# Binding a strand edge and its neighbouring helix on an ACT domain

An exposed β-strand edge poses a double problem: a partner must match its backbone hydrogen bonds while fitting side chains to the surfaces on either side. On this target, an ACT domain-containing protein from the TACK group of archaea, the edge lay beside a partly nonpolar helix and was ringed by charged residues.

Target sequence: MARTQIVKVDERGRVLIPLYARNALSIGTGTPLLLVVDQEQKNLVMTPITEKARLATIRVLLQDVPGALAKAAQFVAEHGVDLVMSESRTLSRGRTAEWTAVADFSKTKLAPKKMAELIVKKGIAAKAEAKEMKQ

Starting sequence of the 89-residue minibinder: RRIVVRLRVRVRFPDGSSFLIRASRDEDGNILLRMFNGRNRFRRPFRRVDLPLDKDRGPAFELFEYVRSFIDALARRFGGDPEIDVELD

Co-folded model of the target and the binder:
Amino acid sequence: MARTQIVKVDERGRVLIPLYARNALSIGTGTPLLLVVDQEQKNLVMTPITEKARLATIRVLLQDVPGALAKAAQFVAEHGVDLVMSESRTLSRGRTAEWTAVADFSKTKLAPKKMAELIVKKGIAAKAEAKEMKQ
Amino acid sequence: RRIVVRLRVRVRFPDGSSFLIRASRDEDGNILLRMFNGRNRFRRPFRRVDLPLDKDRGPAFELFEYVRSFIDALARRFGGDPEIDVELD
Repeated sequence: MARTQIVKVDERGRVLIPLYARNALSIGTGTPLLLVVDQEQKNLVMTPITEKARLATIRVLLQDVPGALAKAAQFVAEHGVDLVMSESRTLSRGRTAEWTAVADFSKTKLAPKKMAELIVKKGIAAKAEAKEMKQ
Repeated sequence: RRIVVRLRVRVRFPDGSSFLIRASRDEDGNILLRMFNGRNRFRRPFRRVDLPLDKDRGPAFELFEYVRSFIDALARRFGGDPEIDVELD
């Protein structure tokens, strides 16, 4: 049975992560956490990340077809970029979809902005952006 | 809009990387696919599950094939073909 505890958000929007959770996940002072909000499930997830990670967000405008996402994901993976999280969502049925991802560039020399430029240059997508996440 | 099928897919690659994928398809055919690194979130044993391709080609199979193409695109980075565990929601 998983441990559960009710925690309350204070007047400044903070919540205390209970000690047992901090110990179980090796979370200490200064440990960076990736926060992901899932509006459909009405929850959020916090995941510890290493300080050596070089996280960036990638946003790609794809055609709304299954091969487009696979091609974009393959391109990113072939360049040694690790996907930490990924979301693909239809924007206009049968026309466009948006692919957003959080990716770790720590194992590649390729800059996130260069990755985005190559995605467009190679015709994988009409638009692409990438931005390093500030730790 | 109404969701007609949801899948929860657990993936473990040969290098030990693992992911949780949630995918859904609504009544209009719109797809939402969301993937998270599962290394710290996933403790249940993986089992191999094959969907019966020749018996069920409905929305669940179509959504899984969409998810599968995404997973296959990642396989080269993570050491090859993964173990996959699929649940319908």

All structures and outcomes here were computed, and none was measured. Initially, the binder's third strand paired with target residues Val84 to Thr90, and its helix lay against the target's helix. Each design changed the best binder so far, called the reference, and changes were carried forward only when they improved on it.

## The helix face and its polar rim

The first design introduced p.Ala73Ile in the binder's helix, where alanine had rested against target Ala70 and Gln74. Given this change, binding was expected to diminish. No reliable bound arrangement emerged. Isoleucine branches at its β-carbon, close to the backbone, which may have been awkward between two helices.

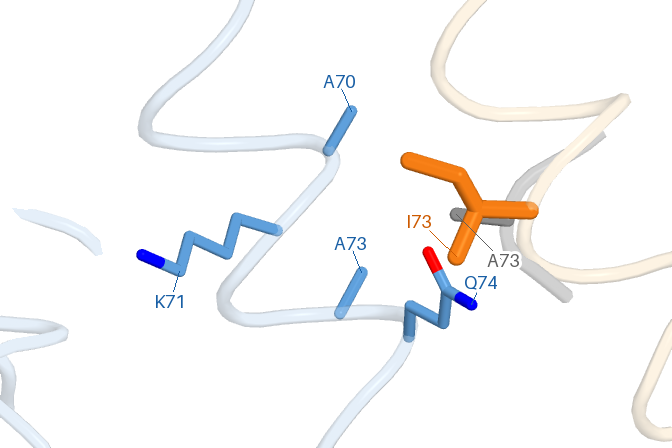
The p.Ala73Ile change, overlaid on the reference pose, with the old side chain gray, the new one orange, and target Ala70, Lys71, Ala73 and Gln74 blue. Each close-up shows one of several predicted models, with close polar atoms joined by dashes; the text counts only contacts that most of the models share.

With p.Ala73Asp, the same alanine became an acid. Binding was predicted to be comparable. The aspartate hydrogen-bonded to the backbone of target Gly67 and binder Leu33 reached target Leu69, but binder Arg22 lost its salt bridge to target Asp38. Gains and losses may have cancelled.

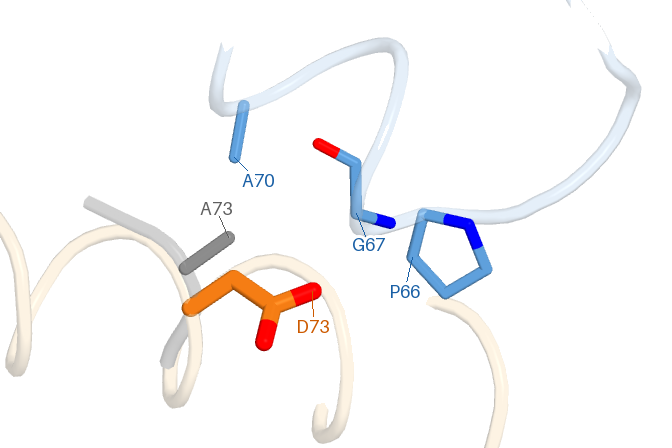
The p.Ala73Asp change near target Pro66, Gly67 and Ala70, with the old binder overlaid on the new pose.

Next came p.Phe36Met + p.Arg77Ala. The strand phenylalanine had touched target Val36 and Met85. The helix arginine had contacted target Ala77 and Gly80 and paired with Asp82, close to the like charge of Lys107. All told, this variant was modelled to bind about as well as the reference. Methionine only grazed target Val84 and Met85, while alanine met target Gln74. Relief of charge repulsion perhaps offset the lost contacts.

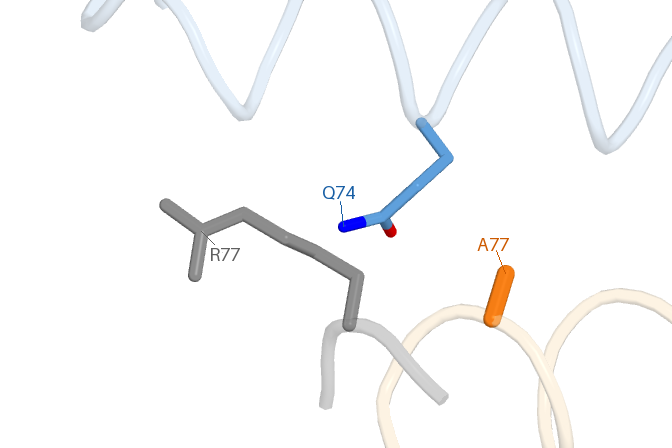
The p.Arg77Ala change beside target Gln74, with the old binder overlaid on the new pose.

In p.Tyr66Asp + p.Arg77Tyr, that arginine was replaced along with a helix tyrosine that had covered target Pro66 and Leu69. The pair appeared detrimental to predicted binding, and the binder could not be placed with confidence. An acid near target Asp64 may have been repelled, though either change could have been responsible.

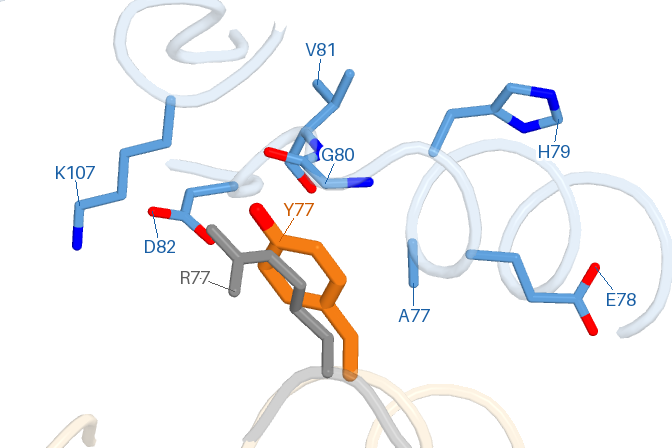
The p.Arg77Tyr change, overlaid on the reference pose near target Ala77, Gly80, Asp82 and Lys107.

## Along the paired strand

The design p.Asn30Gln + p.Met35Tyr altered an asparagine lying against target Thr90 and a methionine nestled against target Leu83 and Ser86. Predicted recognition of the target was far poorer than in the reference, and no dependable complex emerged. A rigid ring plausibly fitted badly where flexible methionine had been, but the changes were not separated.

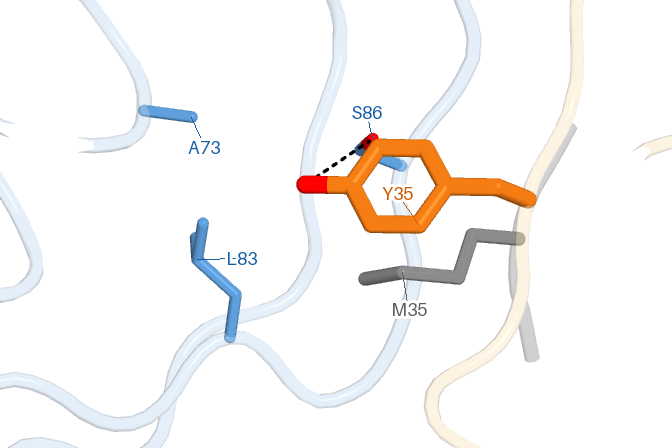
The p.Met35Tyr change among target Ala73, Leu83 and Ser86.

In p.Arg34Val + p.Arg76Pro, the strand arginine had formed salt bridges with target Asp38 and Glu87 near the positive Arg89, and the helix arginine had paired with target Glu78. Compared with the reference, the design was predicted to preserve affinity. Valine still touched target Glu87, proline made no lasting contact, and binder Tyr66 left target Pro66. Exposed salt bridges often contribute little because water competes for the charges, but the contacts did not explain why a helix tolerated proline.

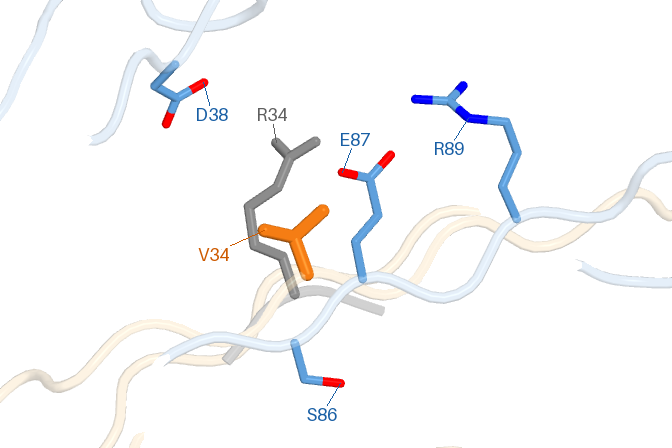
The p.Arg34Val change beside target Asp38, Ser86, Glu87 and Arg89.

The pair p.Met35Tyr + p.Ala73Val revisited the methionine on target Leu83 and Ser86 and the alanine on target Ala70 and Gln74. Given these changes, weaker binding was expected. The binder's placement was uncertain, but the result echoed the earlier losses with this tyrosine and with β-branching at binder position 73.

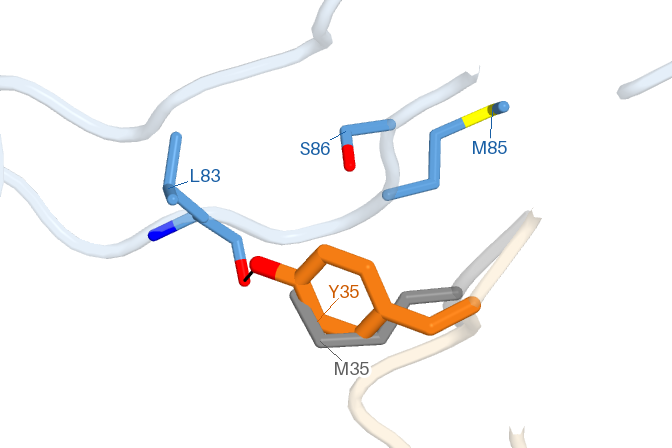
The p.Met35Tyr change against target Leu83, Met85 and Ser86.

## The loop leading into the target helix

Still working from the starting sequence, p.Tyr66Arg + p.Ala73Tyr replaced the tyrosine on target Pro66 and Leu69 and the alanine on target Ala70 and Gln74. With these changes, binding was predicted to be better, and this design became the reference.

Binder Arg66 lay along target Asp64, Val65 and Pro66, engaging the aspartate through both a salt bridge and a hydrogen bond to its backbone. Binder Tyr73 spread over target Ala70, Ala73 and Gln74. Elsewhere, binder Leu33 reached target Leu69, binder Asn37 hydrogen-bonded to the backbone of target Leu83, and binder Arg39 touched target Val45. Charge pairing and broader helix coverage may both have helped.

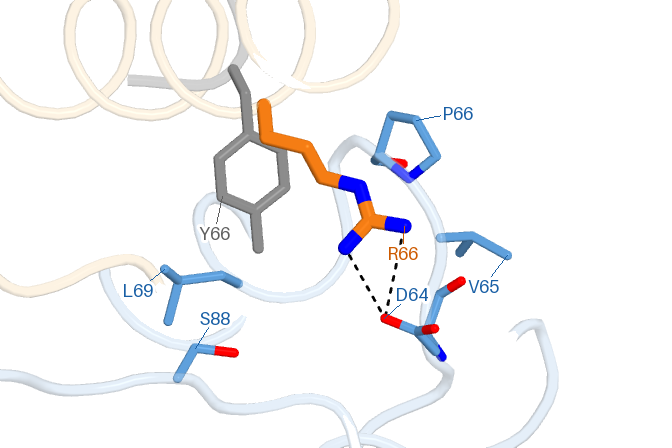
The p.Tyr66Arg change near target Asp64, Val65, Pro66, Leu69 and Ser88.

Then p.Arg66Val + p.Tyr73Phe exchanged the arginine on the target's Asp64 loop and the tyrosine on its helix. All told, the variant was computed to bind far more weakly, with no trustworthy pose. Valine could not supply the salt bridge and phenylalanine lacked the hydroxyl, so either loss might have mattered.

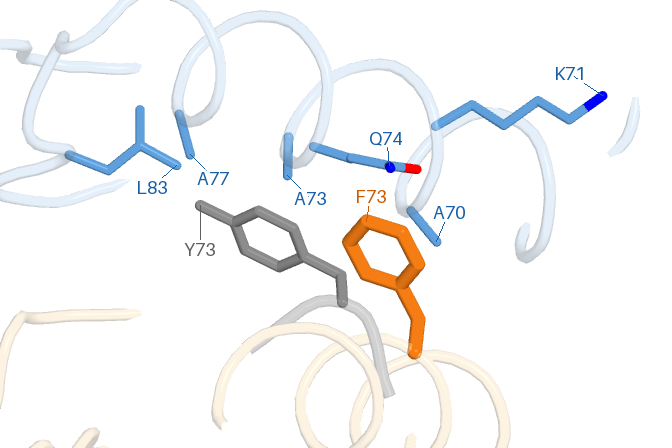
The p.Tyr73Phe change facing target Ala70, Ala73, Gln74, Ala77 and Leu83.

## Where sheet and helices meet

On the binder's second strand, p.Arg22Lys shortened a side chain that had paired with target Asp38 and touched Gln41. It appeared inconsequential for predicted binding. Lysine held no persistent contact, suggesting that this outlying salt bridge was dispensable.

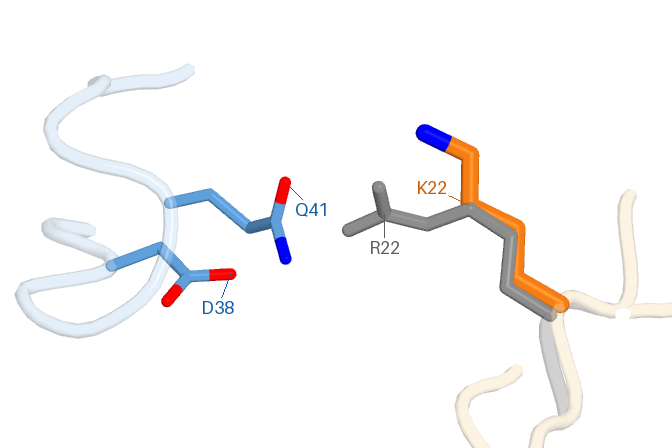
The p.Arg22Lys change near target Asp38 and Gln41.

In p.Leu33Ile + p.Phe78Tyr, the strand leucine had touched target Leu69 and paired through its backbone with target Ser88, while the helix phenylalanine had no stable target contact. Modelled recognition improved, and both changes entered the reference. Isoleucine kept the leucine's contacts, and tyrosine brushed target Asp82. Binder Met35 gained target Met85, while binder Tyr73 left target Ala70. Isoleucine's preference for strands, or a hydroxyl at the polar rim, could have accounted for the gain.

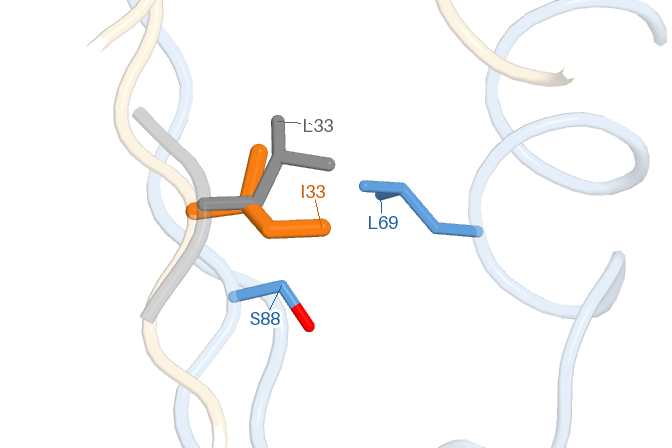
The p.Leu33Ile change beside target Leu69 and Ser88.

The single change p.Ser69Leu replaced a helix serine that had only skimmed target Gly67 and Ala70. Compared with the reference, it was predicted to enhance affinity, and it was carried forward. Leucine settled against target Pro66, although binder Met35 lost target Met85. Shielding the nonpolar proline ring from water was the likely benefit.

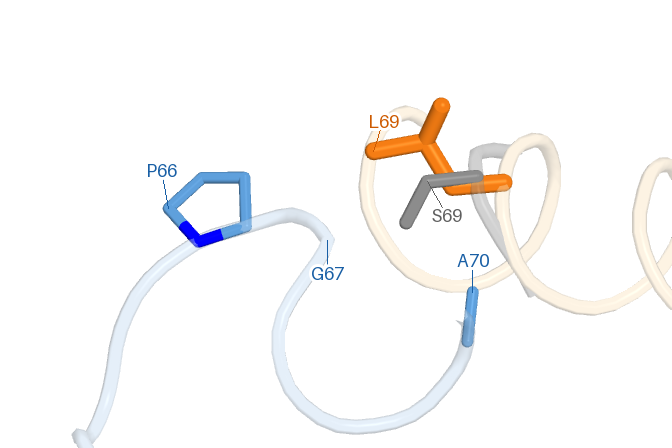
The p.Ser69Leu change near target Pro66, Gly67 and Ala70.

One position along, p.Phe70Leu replaced a ring resting on target Leu69. Given this change, binding was expected to decline. Leucine kept that contact, but others shifted: binder Met35 and Tyr73 lost packing against target Ser86 and Leu83, respectively, while binder Arg34 and Arg77 gained it against target Glu87 and Ala77. The larger ring may have braced its neighbours.

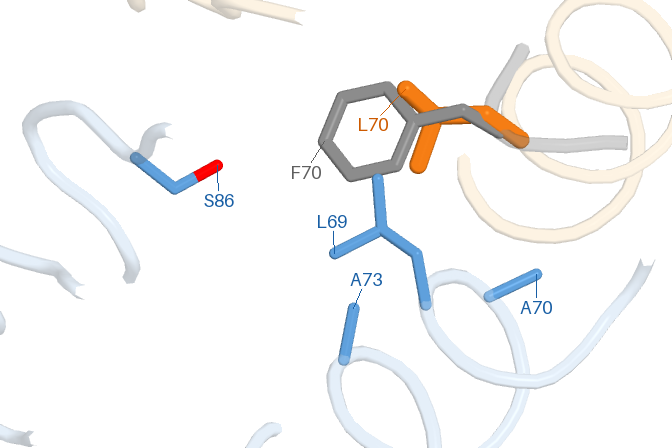
The p.Phe70Leu change among target Leu69, Ala70, Ala73 and Ser86.

## The strand ends and the adjoining helix face

In p.Arg22Leu + p.Ile31Val, the arginine had paired with target Asp38, and the isoleucine's backbone had hydrogen-bonded to target Thr90. With both changes made, predicted binding was comparable. Leucine had no enduring target contact, while valine kept the hydrogen bonds, presumably because these relied on the binder's main chain.

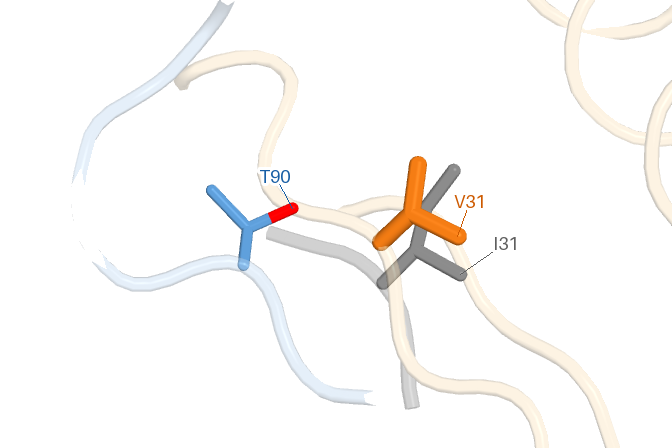
The p.Ile31Val change beside target Thr90.

The design p.Ile33Val + p.Asn37Pro altered the isoleucine at target Leu69 and Ser88 and an asparagine hydrogen-bonded to the backbones of target Leu83 and Val84. All told, it was predicted to bind more weakly. Valine retained the isoleucine's contacts, whereas proline touched target Val84 without hydrogen bonding. Proline lacks a backbone NH, so frayed strand pairing was the likelier cause.

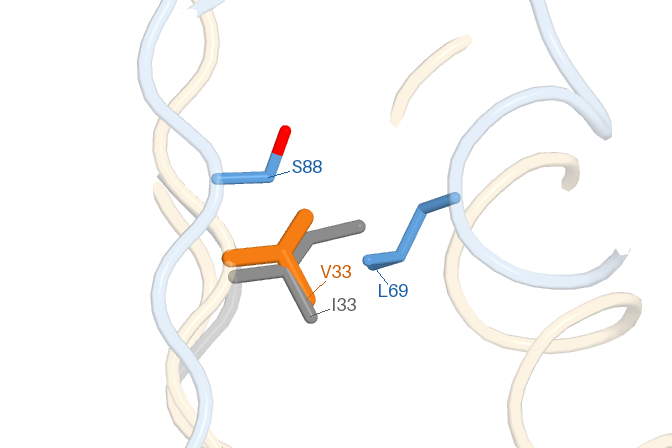
The p.Ile33Val change beside target Leu69 and Ser88.

In p.Asn30Glu + p.Tyr73Ile, the asparagine had lain on target Thr90 and the tyrosine on target Ala73, Gln74 and Leu83. The pair appeared strongly detrimental to computed binding. Glutamate still touched target Thr90, and isoleucine met target Ala70, Ala73 and Gln74 but not Leu83. Shorter reach and β-branching were plausible causes, although the added charge could also have contributed.

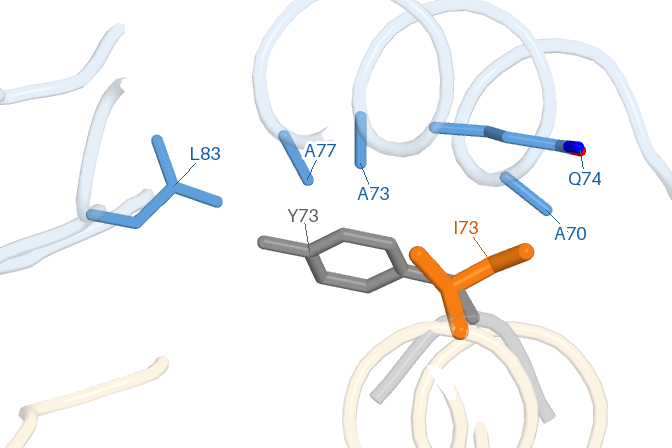
The p.Tyr73Ile change facing target Ala70, Ala73, Gln74, Ala77 and Leu83.

The pair p.Phe36Val + p.Arg77Ile replaced the ring on target Val36 and Met85 and the arginine paired with target Asp82. Predicted recognition was far poorer than in the reference. Valine scarcely reached target Val84 and Met85, and isoleucine rested on target Ala77. Methionine and alanine had given up similar contacts harmlessly in an earlier background, so lost contacts alone did not explain the result. Another β-branched residue in the helix may have played a part.

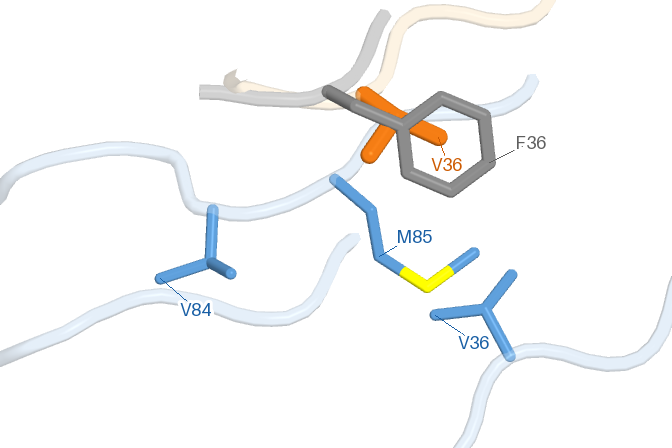
The p.Phe36Val change near target Val36, Val84 and Met85.

## The interface as a whole

The best design carried p.Leu33Ile + p.Tyr66Arg + p.Ser69Leu + p.Ala73Tyr + p.Phe78Tyr. It was predicted to bind far better than the start, with a confidently modelled interface.

Its sequence: RRIVVRLRVRVRFPDGSSFLIRASRDEDGNILIRMFNGRNRFRRPFRRVDLPLDKDRGPAFELFERVRLFIDYLARRYGGDPEIDVELD

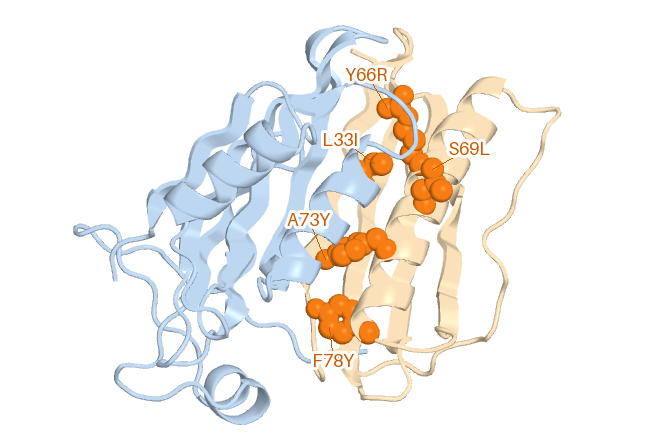
The whole complex, with the target pale blue, the binder pale orange and the side chains that differ from the start as orange spheres.

The predictions favored an intact strand pairing, with the backbones of binder positions 31, 33, 35 and 37 bonded to target Thr90, Ser88, Ser86 and Val84. Along that strand, the best design had nonpolar side chains: Ile33 on target Leu69, flexible Met35 on target Leu83, and Phe36 on target Val36 and Met85.

On the binder's helix, they favored nonpolar Leu69 over target Pro66 and aromatic Phe70 over target Leu69, each supported by a single change. They also favored, as a pair, positive Arg66 at target Asp64 and broad Tyr73 across the target helix. The salt bridges of binder Arg22, Arg34 and Arg76 seemed expendable.

The predictions argued against β-branched residues on the binder's helix face, most clearly at position 73. More tentatively, because these came only in pairs, they disfavored aspartate at binder position 66, tyrosine at 35, valine at 36, proline at 37, and glutamine or glutamate at 30.